Researcher: Which surface of YcfA does this antibody Fv cover?

The target sequence: MKSISGKEFAKILEQNGWQLLRINGSHHIYGKPNNPARISVPIHGNQALKPGLLRYFLKVANLTDNDL

The starting binder: VH: EVQLQQSGPELVKPGASVKISCKASGYTLTELSTNWVKQSHGKSLEWIGDIVHVNDKTSYNQKFKARATLTVDKSSSTAYMELRSLTSEDSAVYYCVKSLLDEDDNIVMKVWGTGTTVTVSS VL: DIVMTQSPASLAVSLGQRATISCRASKSVKFLDDNALHWYQQKPGQPPKLLIYLASNLESGVPVRFSGSGSGTDFTLNIHPVEEEDVATYYCQHQGIYTITFGSGTKLEIK

Modeller: Mostly a helix running from Pro51 to Val60, where Arg55 and Lys59 sit among hydrophobic side chains, plus neighboring loops and the N-terminus. Numbering is sequential along each chain, and binder residues always carry VH or VL. The structures and effects on binding are all a model's predictions, plausible perhaps, but unmeasured.

Researcher: The first variant changes VH aspartate 102 to asparagine and VL glutamine 95 to methionine. What happens?

Modeller: VH Asp102 has no lasting target contact, and VL Gln95, in CDR-L3, grazes Gly52 and Arg55. Computed binding goes down sharply. No reliable pose emerges, so contacts cannot explain the loss, and either change could be responsible.

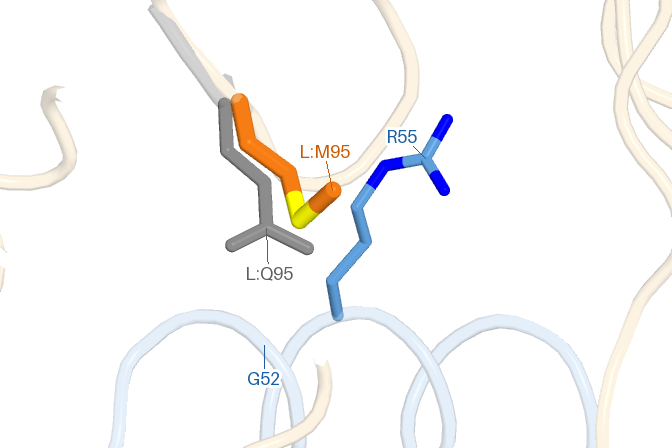
VL glutamine 95 to methionine near Gly52 and Arg55, overlaid on the parent pose, with the old side chain gray, the new orange and target residues blue. The close-ups each come from a single predicted structure, whose polar contacts are dashed; the text counts only contacts that most of the models share.

Researcher: What about VH valine 52 to leucine, VH aspartate 104 to glutamate and VL aspartate 33 to asparagine?

Modeller: VH Val52, in CDR-H2, rests against Tyr56 and Lys59. VH Asp104 brushes Lys50, and VL Asp33 has no steady partner. The calculation favors this variant, which becomes the parent sequence. VH Leu52 meets Lys59 and Val60, VH Glu104 still brushes Lys50, and VL Asn33 grazes Ser3. Leucine may fill the hydrophobic patch better, but no change is isolated.

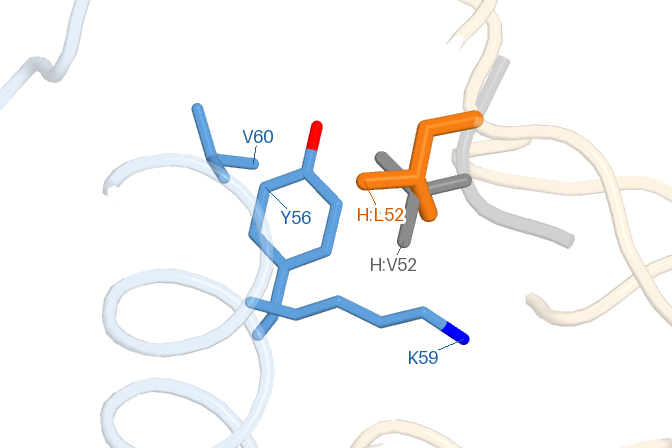
VH valine 52 to leucine, with Tyr56, Lys59 and Val60.

Researcher: And VH asparagine 55 to tryptophan, VL phenylalanine 31 to aspartate and VL glutamine 95 to serine?

Modeller: VH Asn55 touches Ala37, and VL Gln95 skims Arg55. VL Phe31, in CDR-L1, lies against Pro51, Leu54, Arg55 and Leu58. The variant is strongly disfavored by the calculation. Its pose is uncertain. Putting a charge on that largely hydrophobic patch is a plausible cause, though the other changes may contribute.

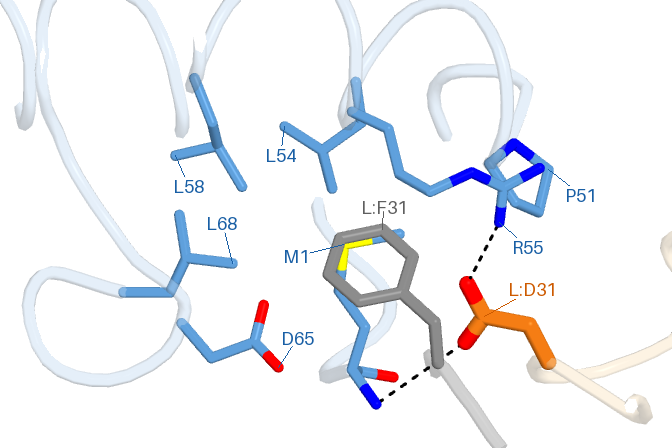
VL phenylalanine 31 to aspartate, with target residues including Pro51, Leu54, Arg55 and Leu58.

Researcher: How about VH leucine 32 to alanine with VH aspartate 50 to leucine?

Modeller: VH Leu32, in CDR-H1, contacts Tyr56, while VH Asp50, in CDR-H2, forms a salt bridge with Lys59. Computed binding goes down steeply, and the model cannot place the binder reliably. Leucine cannot pair with lysine's charge, and alanine may be too short to reach Tyr56; either could matter.

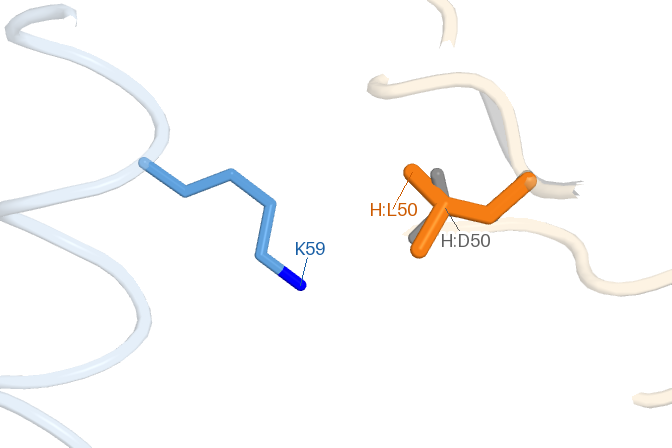
VH aspartate 50 to leucine, with Lys59.

Researcher: Suppose we change VL leucine 32 to tryptophan and VL tyrosine 98 to tryptophan.

Modeller: VL Leu32 touches Lys2, Pro51 and Leu54. VL Tyr98 contacts Lys59 and Leu63, hydrogen bonding to the latter's backbone. The calculation disfavors the pair. VL Trp32 spreads over Lys2, Ser3, Ile4, Leu54 and Leu68, while VL Trp98 meets Lys59 and Asn62 without the backbone bond. VL Ile97 also loses Thr64 and Asp65. Losing the tyrosine hydroxyl may outweigh the added surface.

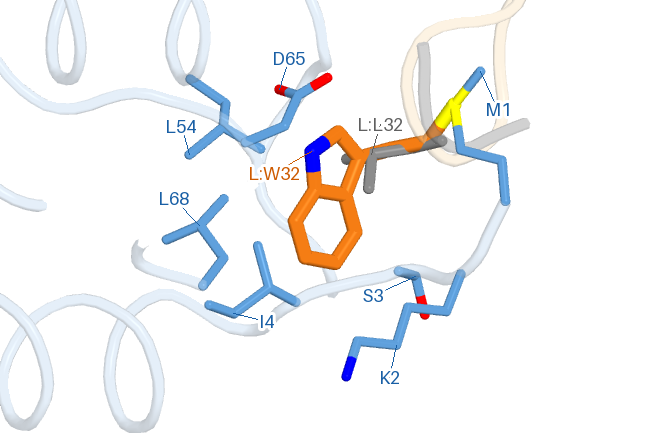
VL leucine 32 to tryptophan, with target residues including Lys2, Ile4, Leu54 and Leu68.

Researcher: What does VL glutamine 95 to aspartate do alone?

Modeller: The glutamine makes only glancing contact with Arg55. With aspartate, computed binding goes down. The pose shifts, and VL Asp95 merely grazes Met1. Arg55 pairs with VH Asp50 and loses contact with VL Phe31. Aspartate's charge suits arginine, but its side chain is probably too short here.

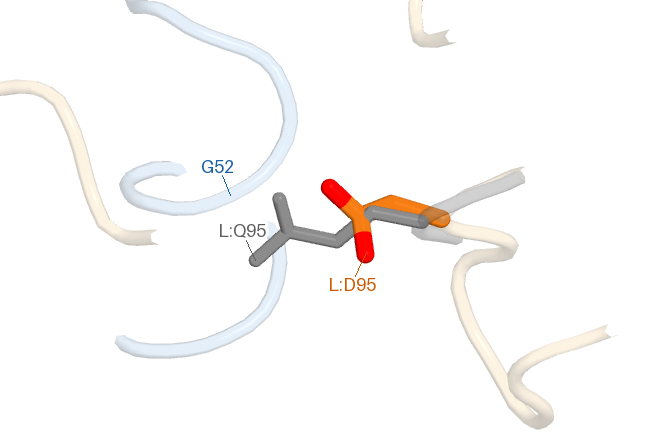
VL glutamine 95 to aspartate near Gly52, with the parent overlaid on the new pose.

Researcher: And VL leucine 32 to phenylalanine with VL tyrosine 98 to asparagine?

Modeller: Again, the leucine touches Lys2, Pro51 and Leu54, and the tyrosine holds Lys59 and Leu63. This combination is disfavored by the calculation. The binder moves, leaving VL Phe32 against Ser3 and Ala48, and VL Asn98 just brushing Arg55 and Asp65. Asparagine presumably cannot reach the Leu63 backbone, though both positions lose their partners.

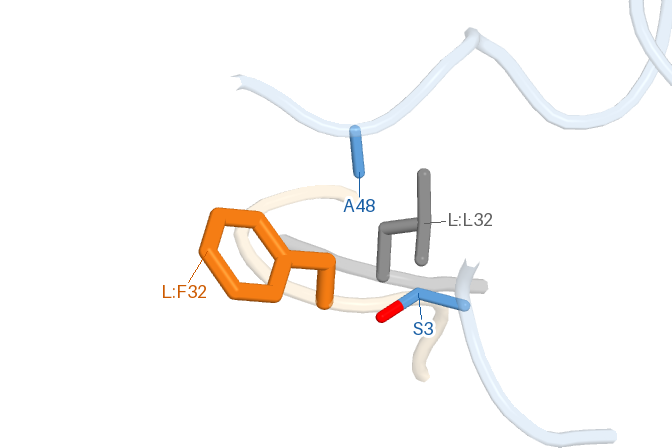
VL leucine 32 to phenylalanine near Ser3 and Ala48, with the parent overlaid on the new pose.

Researcher: What of VL phenylalanine 31 to tyrosine with VL leucine 54 to proline?

Modeller: VL Phe31 covers Pro51, Leu54, Arg55 and Leu58, while VL Leu54, in CDR-L2, skims Arg55. Computed binding goes down. VL Tyr31 touches Arg55 and hydrogen bonds to Asp65 but leaves the hydrophobic residues, and VL Pro54 has no steady contact. The hydroxyl may fit that patch poorly, and proline may strain its loop.

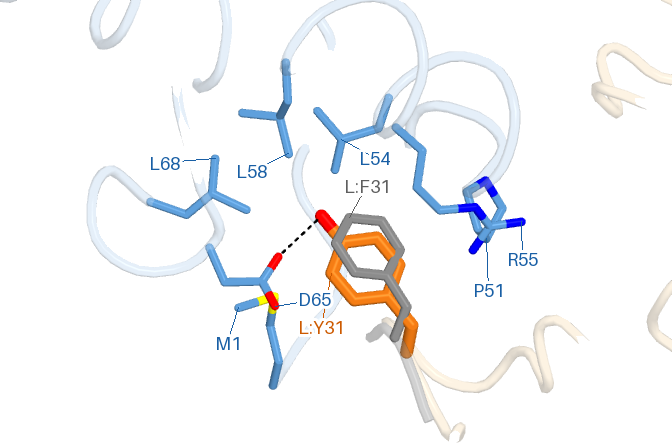
VL phenylalanine 31 to tyrosine, with target residues including Leu54, Arg55, Leu58 and Asp65.

Researcher: How does VH leucine 32 to valine fare?

Modeller: The leucine leans on Tyr56. Valine is favored by the calculation and enters the parent sequence. It keeps the Tyr56 contact, while VH Ile107 loses Gly52. A compact branched side chain may fit more comfortably, but the contacts do not explain the gain.

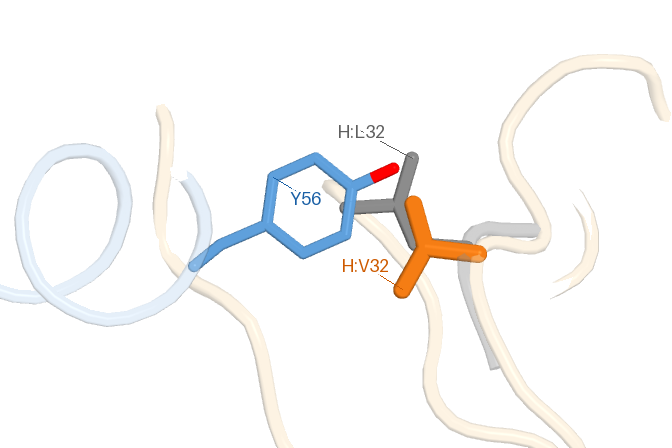
VH leucine 32 to valine, with Tyr56.

Researcher: What about VH aspartate 50 to glutamate with VL glutamine 95 to glutamate?

Modeller: VH Asp50 has its salt bridge to Lys59, and VL Gln95 only skims Arg55. Computed binding goes up, and both changes join the parent sequence. VH Glu50 keeps the bridge and also lies along Lys59, while VL Glu95 lies against Arg55 and forms a bridge there. Glutamate's extra methylene likely supplies the reach aspartate lacks at VL 95, though the two changes share the credit.

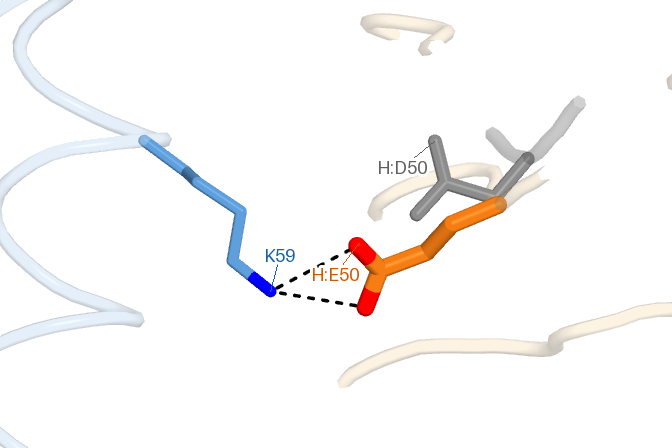
VH aspartate 50 to glutamate, with Lys59.

Researcher: And VL tyrosine 98 to valine?

Modeller: In this parent, the tyrosine touches Lys59 and hydrogen bonds to the backbones of Leu58 and Leu63. The calculation disfavors valine. It makes no lasting target contact, which suggests that tyrosine's length and hydroxyl anchor CDR-L3, consistent with the tryptophan and asparagine variants.

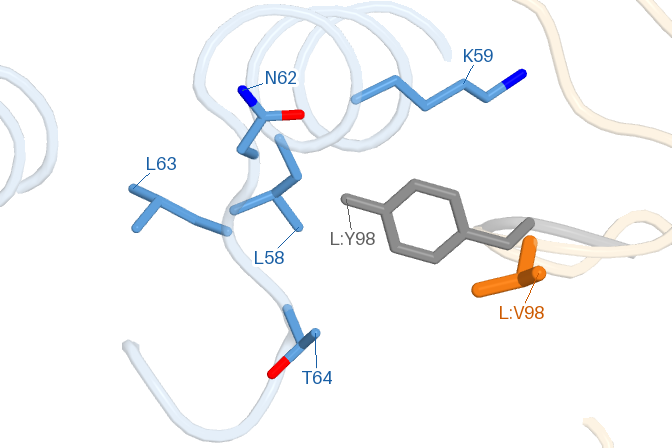
VL tyrosine 98 to valine, with target residues including Leu58, Lys59 and Leu63.

Researcher: Take VL leucine 32 to tyrosine with VL asparagine 33 to aspartate.

Modeller: VL Leu32 now contacts Ser3, Ile4 and Leu68, and VL Asn33 rests on Lys2, sharing a backbone-to-backbone hydrogen bond. Computed binding goes down. Yet VL Tyr32 adds Met1, Lys2 and Leu54, and VL Asp33 keeps both interactions, so the contacts leave this unexplained. Every variant with an aromatic at VL 32 is disfavored, but each carries a second change.

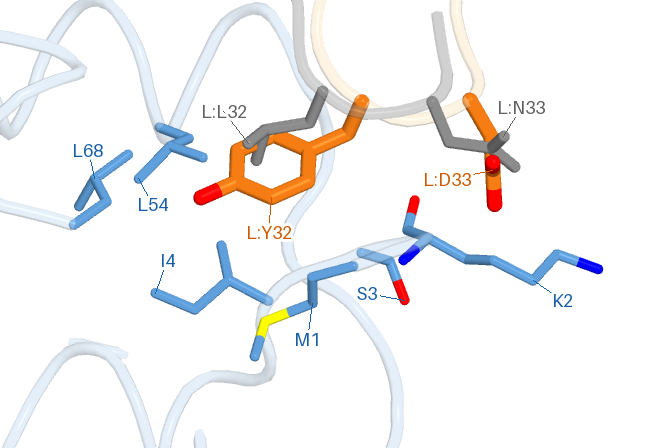
VL leucine 32 to tyrosine and VL asparagine 33 to aspartate, with target residues including Lys2, Ser3, Ile4 and Leu68.

Researcher: What does VL phenylalanine 31 to tyrosine do by itself?

Modeller: The phenylalanine now nestles among Pro51, Leu54, Arg55, Leu58 and Leu68. Tyrosine is disfavored by the calculation. The pose shifts, VL Tyr31 touches only Met1 and Pro51, and VL Leu32 loses Ile4 and Leu68. New salt bridges, from VH Glu50 to Arg55 and VL Asp34 to Lys50, apparently cannot compensate. The patch probably accommodates a hydroxyl poorly.

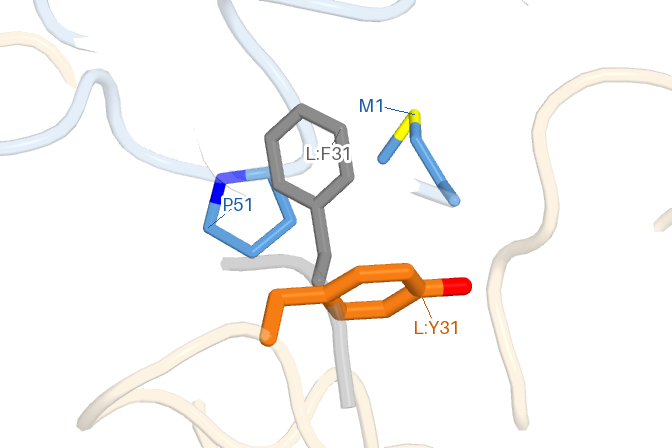
VL phenylalanine 31 to tyrosine near Met1 and Pro51, with the parent overlaid on the new pose.

Researcher: And VH glutamate 104 to serine?

Modeller: VH Glu104, in CDR-H3, hydrogen bonds to Lys50 through its own backbone. Computed binding stays about level, and the parent sequence is retained. Serine makes the same bond, so the side chain probably matters little.

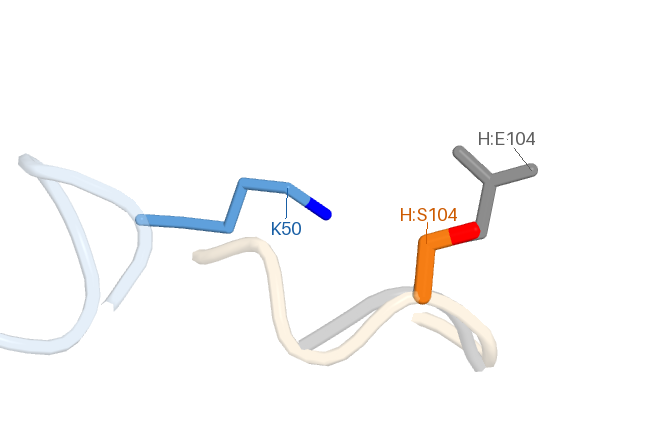
VH glutamate 104 to serine, with Lys50.

Researcher: How about VL phenylalanine 31 to leucine?

Modeller: The ring occupies the patch formed by Pro51, Leu54, Arg55, Leu58 and Leu68. With leucine, computed binding goes down. VL Leu31 reaches just Met1 and Pro51, and the bonds from VL Asn33 to Lys2 and VH Glu104 to Lys50 disappear. Hydrophobicity alone seems insufficient; the ring's size and flat shape likely count too.

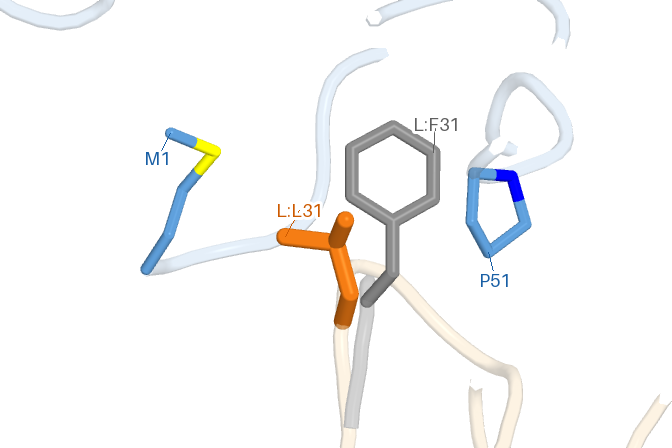
VL phenylalanine 31 to leucine near Met1 and Pro51, with the parent overlaid on the new pose.

Researcher: Which design comes out best overall?

Modeller: The one carrying VH Val32, Glu50, Leu52 and Glu104 with VL Asn33 and Glu95. Its computed binding is far above the starting binder's, and its interface is confidently predicted.

Its sequence: VH: EVQLQQSGPELVKPGASVKISCKASGYTLTEVSTNWVKQSHGKSLEWIGEILHVNDKTSYNQKFKARATLTVDKSSSTAYMELRSLTSEDSAVYYCVKSLLDEEDNIVMKVWGTGTTVTVSS VL: DIVMTQSPASLAVSLGQRATISCRASKSVKFLNDNALHWYQQKPGQPPKLLIYLASNLESGVPVRFSGSGSGTDFTLNIHPVEEEDVATYYCQHEGIYTITFGSGTKLEIK

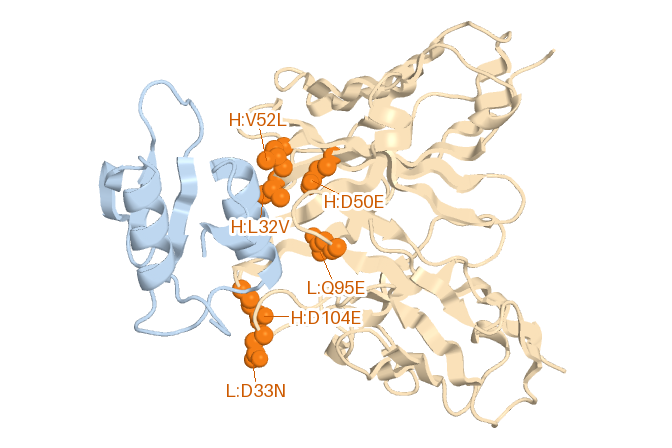
The whole final complex, target pale blue and binder pale orange, with side chains that differ from the start as orange spheres.

Researcher: So what does this target want from a binder?

Modeller: The predictions favor acids long enough to reach the helix's positive charges: glutamate at VH 50 for Lys59 and at VL 95 for Arg55. They favor phenylalanine at VL 31 for the patch around Leu54 and Leu58, and tyrosine at VL 98 to bond with the target backbone. Aliphatic side chains surround Tyr56, with valine at VH 32, leucine at VH 52 and the unvaried VH Ile107. VH 104 tolerates serine, since its backbone makes the contact.

They argue against aspartate at VL 95, tyrosine or leucine at VL 31, and valine at VL 98. Less certainly, because the changes come in combination, they discourage aromatics at VL 32 and removing the acid at VH 50.